# Reading a minibinder's interface with an IclR-type HTH protein

The surface covered by this minibinder is a patch of helices and neighboring loops, where hydrophobic side chains lie among charged ones. It belongs to a bacterial protein containing an IclR-type helix-turn-helix (HTH) domain.

Target sequence: MHPGRKPVHLVAAGGKPQGRQGIWEAIRAARESFTLPGLVAATDIHRDTVRSYLRGLEAAGYIVALDRPNFADGATKVYQLVRDVGVEAPRVTRDGKPVTQGAAQEQMWRTMKMIRGDFSWRDLAIAAATAETPVAEEAAKDYCANLAKAGYLAVVTVGKGVVGAGKAGGVPTRYRFNRAKNTGPKPPMVQRVNSVFDPNLRRVVWIEEVRHDG

Starting binder, 69 residues long: MRHRFNEPARAFLRFLFGDDAEVHDAIASAASSSASLSAALAEIFKEYGVDESDRGFHDKIIKRFLGVR

Backbone model:
Amino acid sequence: MHPGRKPVHLVAAGGKPQGRQGIWEAIRAARESFTLPGLVAATDIHRDTVRSYLRGLEAAGYIVALDRPNFADGATKVYQLVRDVGVEAPRVTRDGKPVTQGAAQEQMWRTMKMIRGDFSWRDLAIAAATAETPVAEEAAKDYCANLAKAGYLAVVTVGKGVVGAGKAGGVPTRYRFNRAKNTGPKPPMVQRVNSVFDPNLRRVVWIEEVRHDG
Amino acid sequence: MRHRFNEPARAFLRFLFGDDAEVHDAIASAASSSASLSAALAEIFKEYGVDESDRGFHDKIIKRFLGVR
Repeated sequence: MHPGRKPVHLVAAGGKPQGRQGIWEAIRAARESFTLPGLVAATDIHRDTVRSYLRGLEAAGYIVALDRPNFADGATKVYQLVRDVGVEAPRVTRDGKPVTQGAAQEQMWRTMKMIRGDFSWRDLAIAAATAETPVAEEAAKDYCANLAKAGYLAVVTVGKGVVGAGKAGGVPTRYRFNRAKNTGPKPPMVQRVNSVFDPNLRRVVWIEEVRHDG
Repeated sequence: MRHRFNEPARAFLRFLFGDDAEVHDAIASAASSSASLSAALAEIFKEYGVDESDRGFHDKIIKRFLGVR
């Protein structure tokens, strides 16, 4: 018996590719010829999700439909991988445009998990950026601070600021990733919630309930 | 033939892998091509326990910083 085992939905899922990465891997495995039904059968991914990603990949030029004589109604569209950009699945919309929403947080999460030592939010912003998706220093600073509050990062060295966050006065706080809190590939999401502070009572009298449906 | 990196690239590798001379040597020896670098990185990622779902991302980031396509 394994006491303290977390519920399945809270266990880190780092070993199995999900979503676009799973579809991309199946495409690379069957690169010369694949179909929507074949990909759905090869992955545990809903047909509509697979269809949407294929549309985006085709629009962006990663795959092409093979040119087949149309001799039968309902012939299944057959694709070929023509631009293999490597192990990392391209992030594209169904129209083939790059996806930028949430990309910076995902990139930071994936990068901090790899770093063996400590790092500052400046180090992280530089190391996590891609040509397609930059990482703003303010975003890295805020994400690190919030993840430290949530226990994903330990503060190794408290930074020293003279006046505000200016370059001339600041020594940034340094962090270390808490390996026990590697919950999986999806970045923990910092959420904004409303609250009401009453200065006559000197306390928060109400805070918006945080959702639990991931 | 061992690839020589400029100082920003070397600093980046130290940032990710620390002073692990074996890793730095393996990367420098493999960086002549994208395929050889990916093969070396795959072995390094296994040794470091890098999550399998993140290895493609790290391969991409490292190649970008090293100037390897």

All the structures and binding outcomes described here were computed, not measured. Each variant was made from the best design so far, called the parent, and compared with it.

## 1. Tyr48Trp

The Tyr48Trp variant seemed, in the prediction, to bind about as strongly as the parent. Tyr48, in the binder's third helix, rested against target Arg116 and made a backbone hydrogen bond to it. Tryptophan kept the packing without the bond. The larger ring brought no net gain, and the parent stayed.

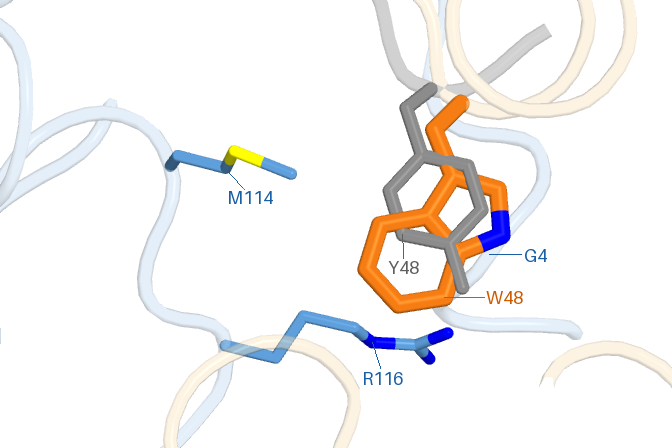
Tyr48Trp, with the old side chain in gray, the new one in orange, and target Gly4, Met114 and Arg116 in blue. Each close-up shows one of several predicted models, with close polar atoms joined by dashes; the text goes by what most predictions agree on, which may be fewer bonds.

## 2. Glu52Val

In silico, Glu52Val lowered affinity for the target. Glu52, in the binder's fourth helix, only grazed target Gly15, and the valine variant could not be placed reliably. So faint a contact does not explain the loss. Glutamate was retained.

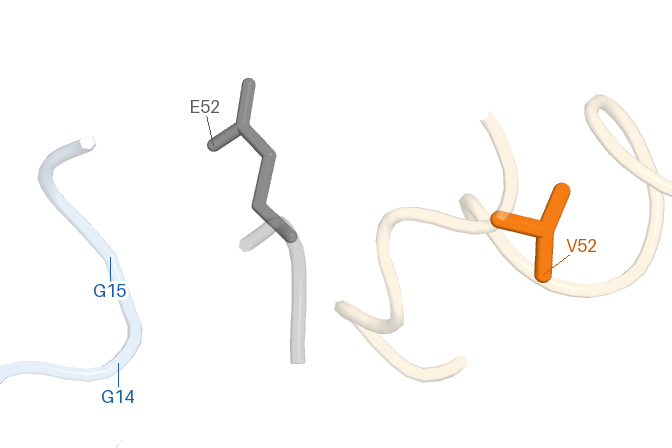
Glu52Val laid onto the parent's pose, near target Gly14 and Gly15.

## 3. Phe12Asn and Phe15Ala

Together, Phe12Asn and Phe15Ala in the binder's first helix were predicted to leave binding about as it was. Phe12 had leaned on target Ala127, while Phe15 covered target Ile115, Phe119, Asp123 and Ala127. Removing both rings might have been costly, and with the new pose uncertain, the contacts cannot account for the tie. Neither mutation was kept.

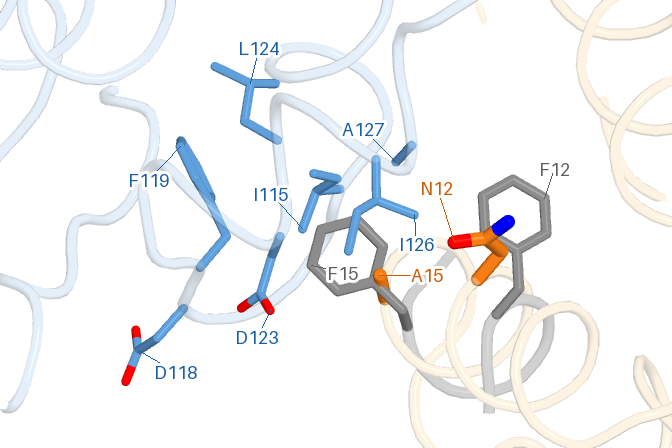
Phe12Asn and Phe15Ala, with target residues including Ile115, Phe119, Asp123 and Ala127.

## 4. His58Asp

With His58Asp, the binder ranked below the parent in predicted binding. From the binder's fourth helix, His58 hydrogen-bonded to the backbone of target Arg110 and touched target Met114. The variant had no dependable pose, but a short, negatively charged aspartate would plausibly do both jobs poorly. Histidine stayed.

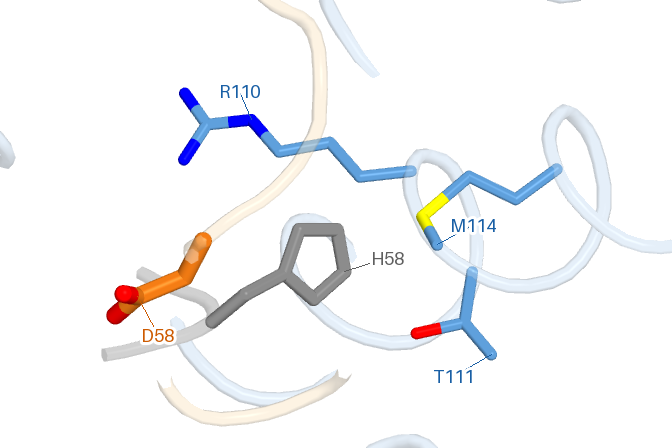
His58Asp beside target Arg110, Thr111 and Met114.

## 5. Phe15Lys

The Phe15Lys variant appeared to bind less strongly than the parent when modelled, and was dropped. Where the lysine would sit was unclear. The binder's phenylalanine had faced a largely hydrophobic patch, so the cost of burying a charge may have outweighed any attraction to target Asp123.

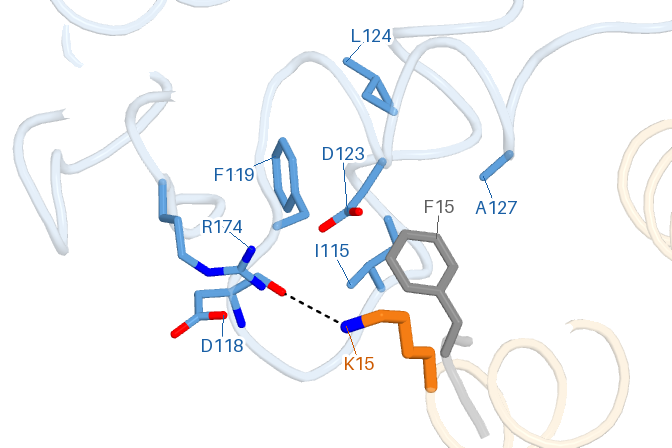
Phe15Lys among target residues including Ile115, Phe119, Asp123 and Ala127.

## 6. Phe57Tyr and Phe65Ile

Combining Phe57Tyr and Phe65Ile reduced the computed affinity. In the binder's fourth helix, Phe57 lay against target Gln107 and Arg110 and made a backbone hydrogen bond to target Glu88, while Phe65 covered target Ile126 and Ala127. The variant's placement was uncertain, and the added hydroxyl, the lost ring or both could have been responsible. The pair was set aside.

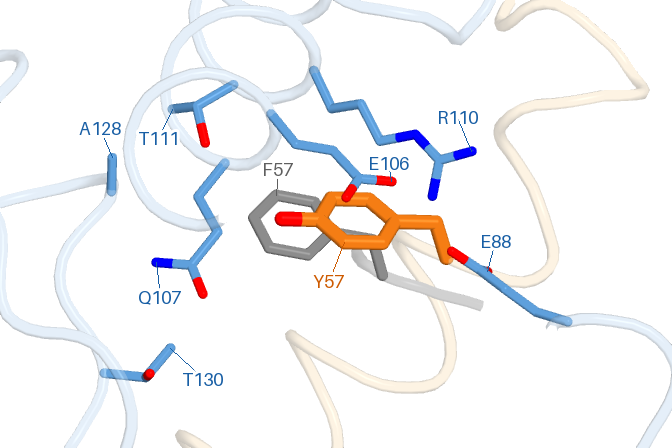
Phe57Tyr, with target residues including Glu88, Gln107, Arg110 and Thr130.

## 7. Asp20Asn

Asp20Asn, in a binder loop, left predicted binding essentially unchanged. The aspartate had no lasting contact with the target, and the asparagine variant gave no trustworthy pose. A charge away from the interface probably mattered little, and the parent was retained.

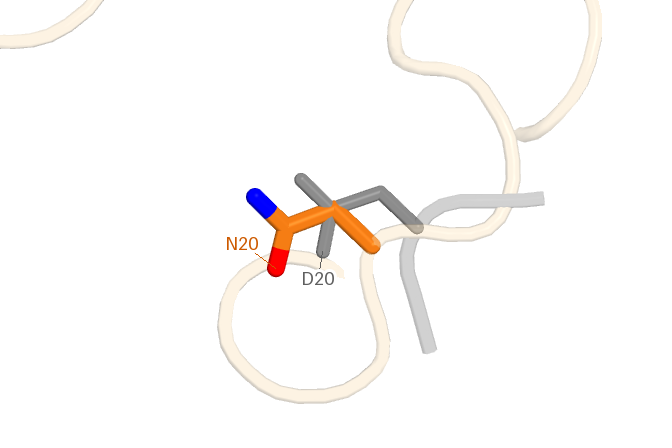
Asp20Asn, with no target residue close enough to be drawn.

## 8. Phe57Glu

With Phe57Glu, the binder fell below the parent in expected binding strength. A glutamate near target Arg110 might have formed a salt bridge, but no reliable pose emerged to support one. Losing the ring's broad contact with target Gln107 and Arg110 was a likely cost, and phenylalanine stayed.

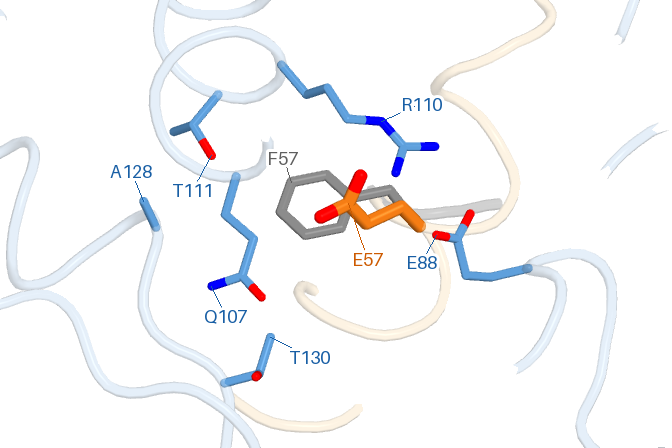
Phe57Glu laid onto the parent's pose, near target Glu88, Gln107, Arg110 and Thr130.

## 9. Phe15Leu

The Phe15Leu variant was predicted to bind more strongly than the parent. Leucine kept the contacts with target Ile115 and Asp123 but gave up those with Phe119 and Ala127. Elsewhere, binder Arg64 came away from target Thr130.

Those losses alone do not explain a gain. Perhaps a smaller side chain that was still hydrophobic fitted the patch more comfortably than a rigid ring. This variant became the parent.

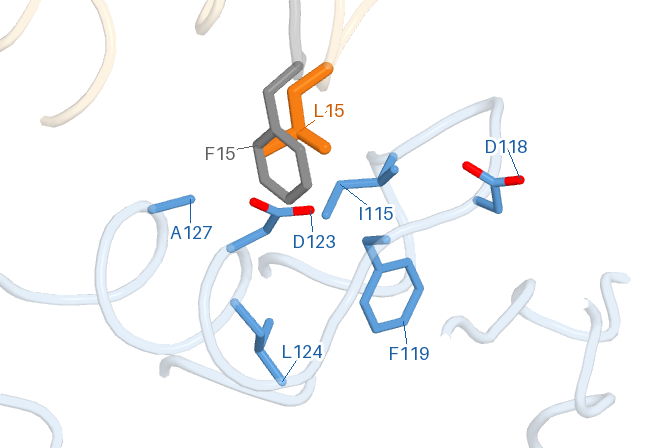
Phe15Leu, with target residues including Ile115, Phe119, Asp123 and Ala127.

## 10. Phe45Leu

In silico, Phe45Leu made little difference to affinity. Either side chain reached from the binder's third helix to target Met114, suggesting that this contact did not require an aromatic ring. Binder Arg64 also regained its contact with target Thr130, but the mutation was not carried forward.

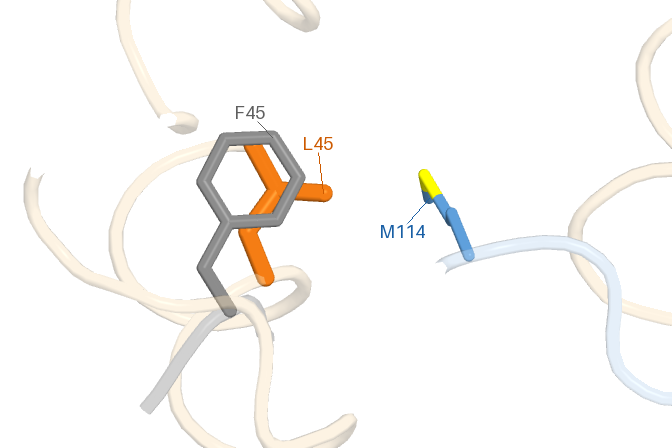
Phe45Leu next to target Met114.

## 11. Phe12Leu and Tyr48Trp

Phe12Leu and Tyr48Trp together strengthened predicted binding. Binder Leu12 sat against target Ala127, as the phenylalanine had. Binder Tyr48 only packed against target Arg116 in this parent, whereas Trp48 also made a backbone hydrogen bond to it. The contact between binder Arg64 and target Thr130 returned too.

Tyr48Trp alone had been neutral, but in a different parent, so the gain cannot be assigned to either mutation. Both passed into the new parent.

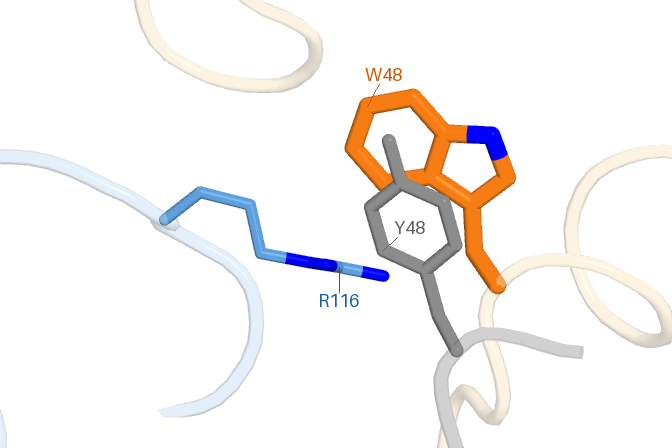
Tyr48Trp alongside target Arg116.

## 12. Leu15Phe

With Leu15Phe, the binder ranked far below the parent in predicted binding. The restored ring added target Phe119 to the contacts with Ile115 and Asp123, and the pose shifted. The binder's backbone formed hydrogen bonds from position 15 to the backbone of target Arg116 and Gly117, and from position 16 to that of Arg116. Binder Phe57 gained packing against target Glu88 and Thr111.

Meanwhile, binder Leu12 left target Ala127, and binder Leu16 and Phe17 left target Met114. The new contacts apparently could not repay the loss of that hydrophobic packing. Leucine stayed.

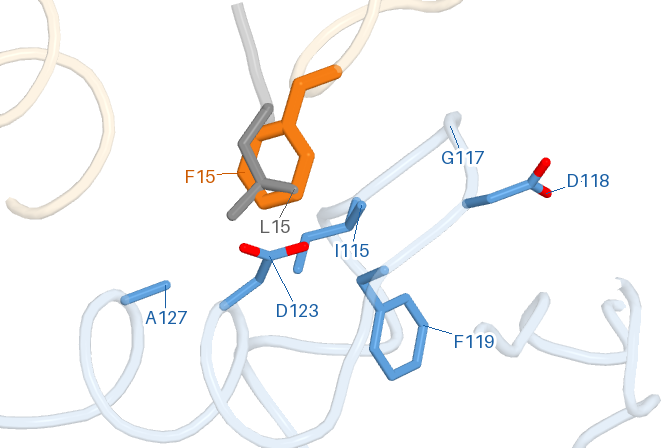
Leu15Phe, with target residues including Ile115, Gly117, Phe119 and Asp123.

## 13. Val50Met

The Val50Met variant seemed a weaker binder than the parent in the prediction. Val50, in a binder loop, just brushed target Met114, while the longer methionine packed against it. Binder Leu15 also reached target Phe119, but binder Phe17 lost its hold on Met114. The methionine may have crowded an already occupied site, and it was not kept.

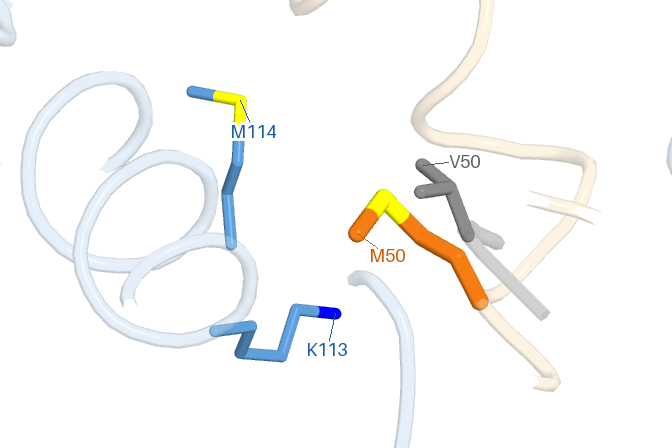
Val50Met near target Lys113 and Met114.

## 14. Ile61Gln

Ile61Gln raised the computed affinity by a large margin. Ile61, in the binder's fourth helix, had rested on target Thr130. Glutamine instead hydrogen-bonded to the backbone of target Ala127 and Ala129, and binder Phe57 picked up packing on Thr130.

Here a target helix gives way to a loop, an arrangement that often leaves backbone groups without partners. Glutamine's amide probably satisfied groups that isoleucine could not. This variant became the parent.

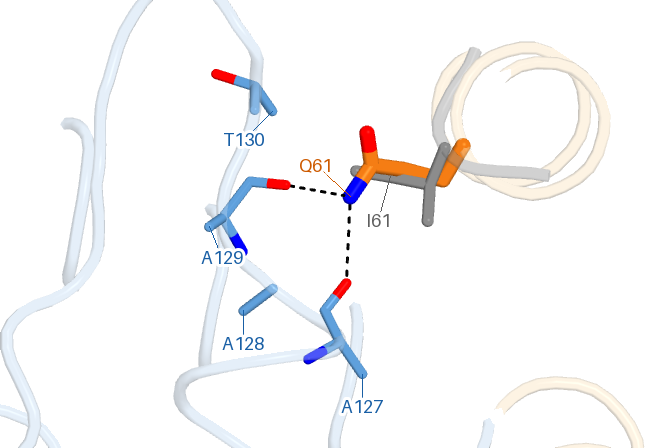
Ile61Gln beside target Ala127, Ala128, Ala129 and Thr130.

## 15. Phe65Asp

Phe65Asp in the binder sharply weakened predicted binding. The ring had lain against target Ile126, whereas aspartate found no stable contact, and binder Leu12 also lost touch with target Ala127. A short, charged side chain was presumably a poor match for this hydrophobic spot. The parent stayed.

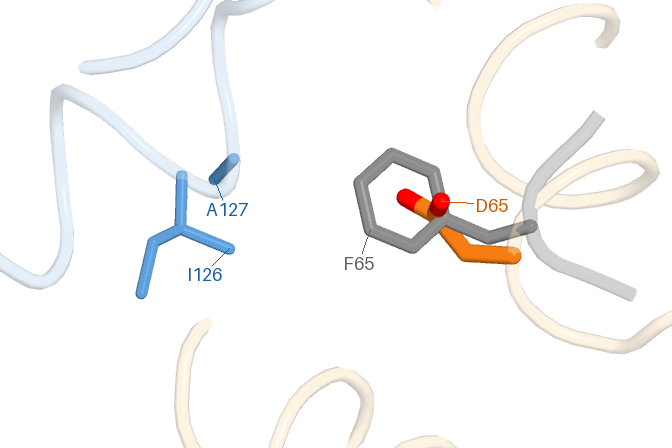
Phe65Asp near target Ile126 and Ala127.

## 16. Ala9Glu and Phe65Tyr

With Ala9Glu and Phe65Tyr, the binder placed below the parent in modelled binding. Position 9, in the binder's first helix, made no consistent target contact with either side chain. Binder Tyr65 only skimmed target Ile126, where phenylalanine had packed. That looser fit could explain the loss, though an effect of the added charge cannot be excluded. Neither mutation was kept.

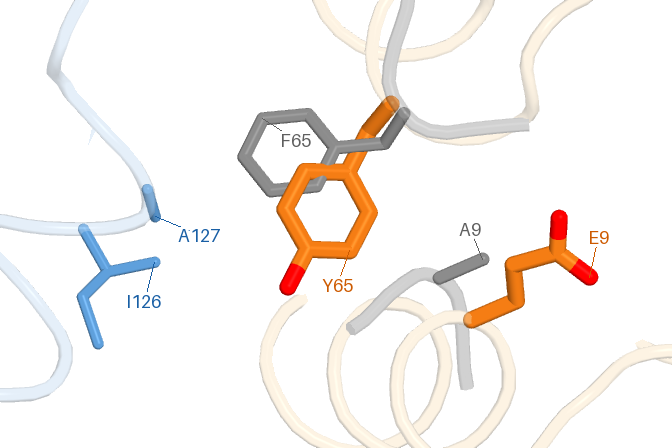
Ala9Glu and Phe65Tyr, with target Ile126 and Ala127.

## 17. Lys60Ala and Phe65Tyr

The variant carrying Lys60Ala and Phe65Tyr was predicted to bind less strongly than the parent. Alanine removed the salt bridge from Lys60, in the binder's fourth helix, to target Glu132. Binder Tyr65 traded packing on target Ile126 for a hydrogen bond to its backbone. Both variants containing Tyr65 lost ground, although neither tested it alone. The parent was retained.

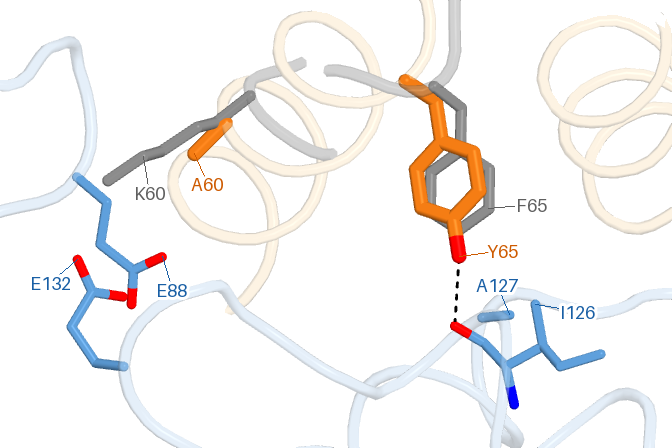
Lys60Ala and Phe65Tyr, with target Glu88, Ile126, Ala127 and Glu132.

## The best design

Variant 14 ranked highest, carrying Phe12Leu, Phe15Leu, Tyr48Trp and Ile61Gln. Its predicted binding was far better than that of the starting design, and its interface was modelled with confidence.

Final sequence: MRHRFNEPARALLRLLFGDDAEVHDAIASAASSSASLSAALAEIFKEWGVDESDRGFHDKQIKRFLGVR

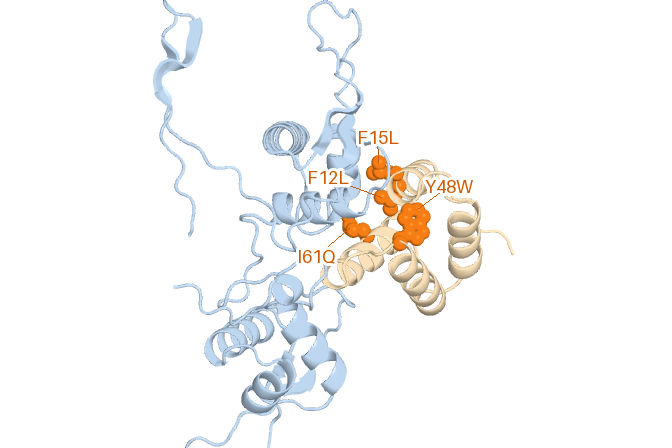
The final complex, with the target in pale blue, the binder in pale orange and the side chains that differ from the start as orange spheres.

## What this target wants from a binder

The predictions favor a hydrophobic center that fits without crowding. Binder Leu16, Phe17, Phe45, Val50 and His58 gathered around target Met114, while binder Leu12, Leu15 and Phe65 covered target Ala127, Ile115 and Ile126, respectively. Leucine was the best residue tried at binder position 15, and it served about as well as phenylalanine at 45. Phenylalanine remained the preferred choice at 57 and 65. Binder Trp48 lay against target Arg116, though it featured in a gain only together with Leu12.

Around that center, the predictions favor well-placed polar groups, most clearly binder Gln61 and His58, which both reached the target's backbone. The best design also kept salt bridges from binder Asp51 to target Lys113, from binder Asp54 to target Arg110 and Lys113, and from binder Lys60 to target Glu132, although none was tested in isolation.

In the binder, the predictions argue against lysine at 15, valine at 52, acidic side chains at 57, 58 or 65, and the extra bulk of phenylalanine at 15 or methionine at 50. They favor satisfying the target's backbone near Ala127 and Ala129 while leaving the packing around its Met114 intact.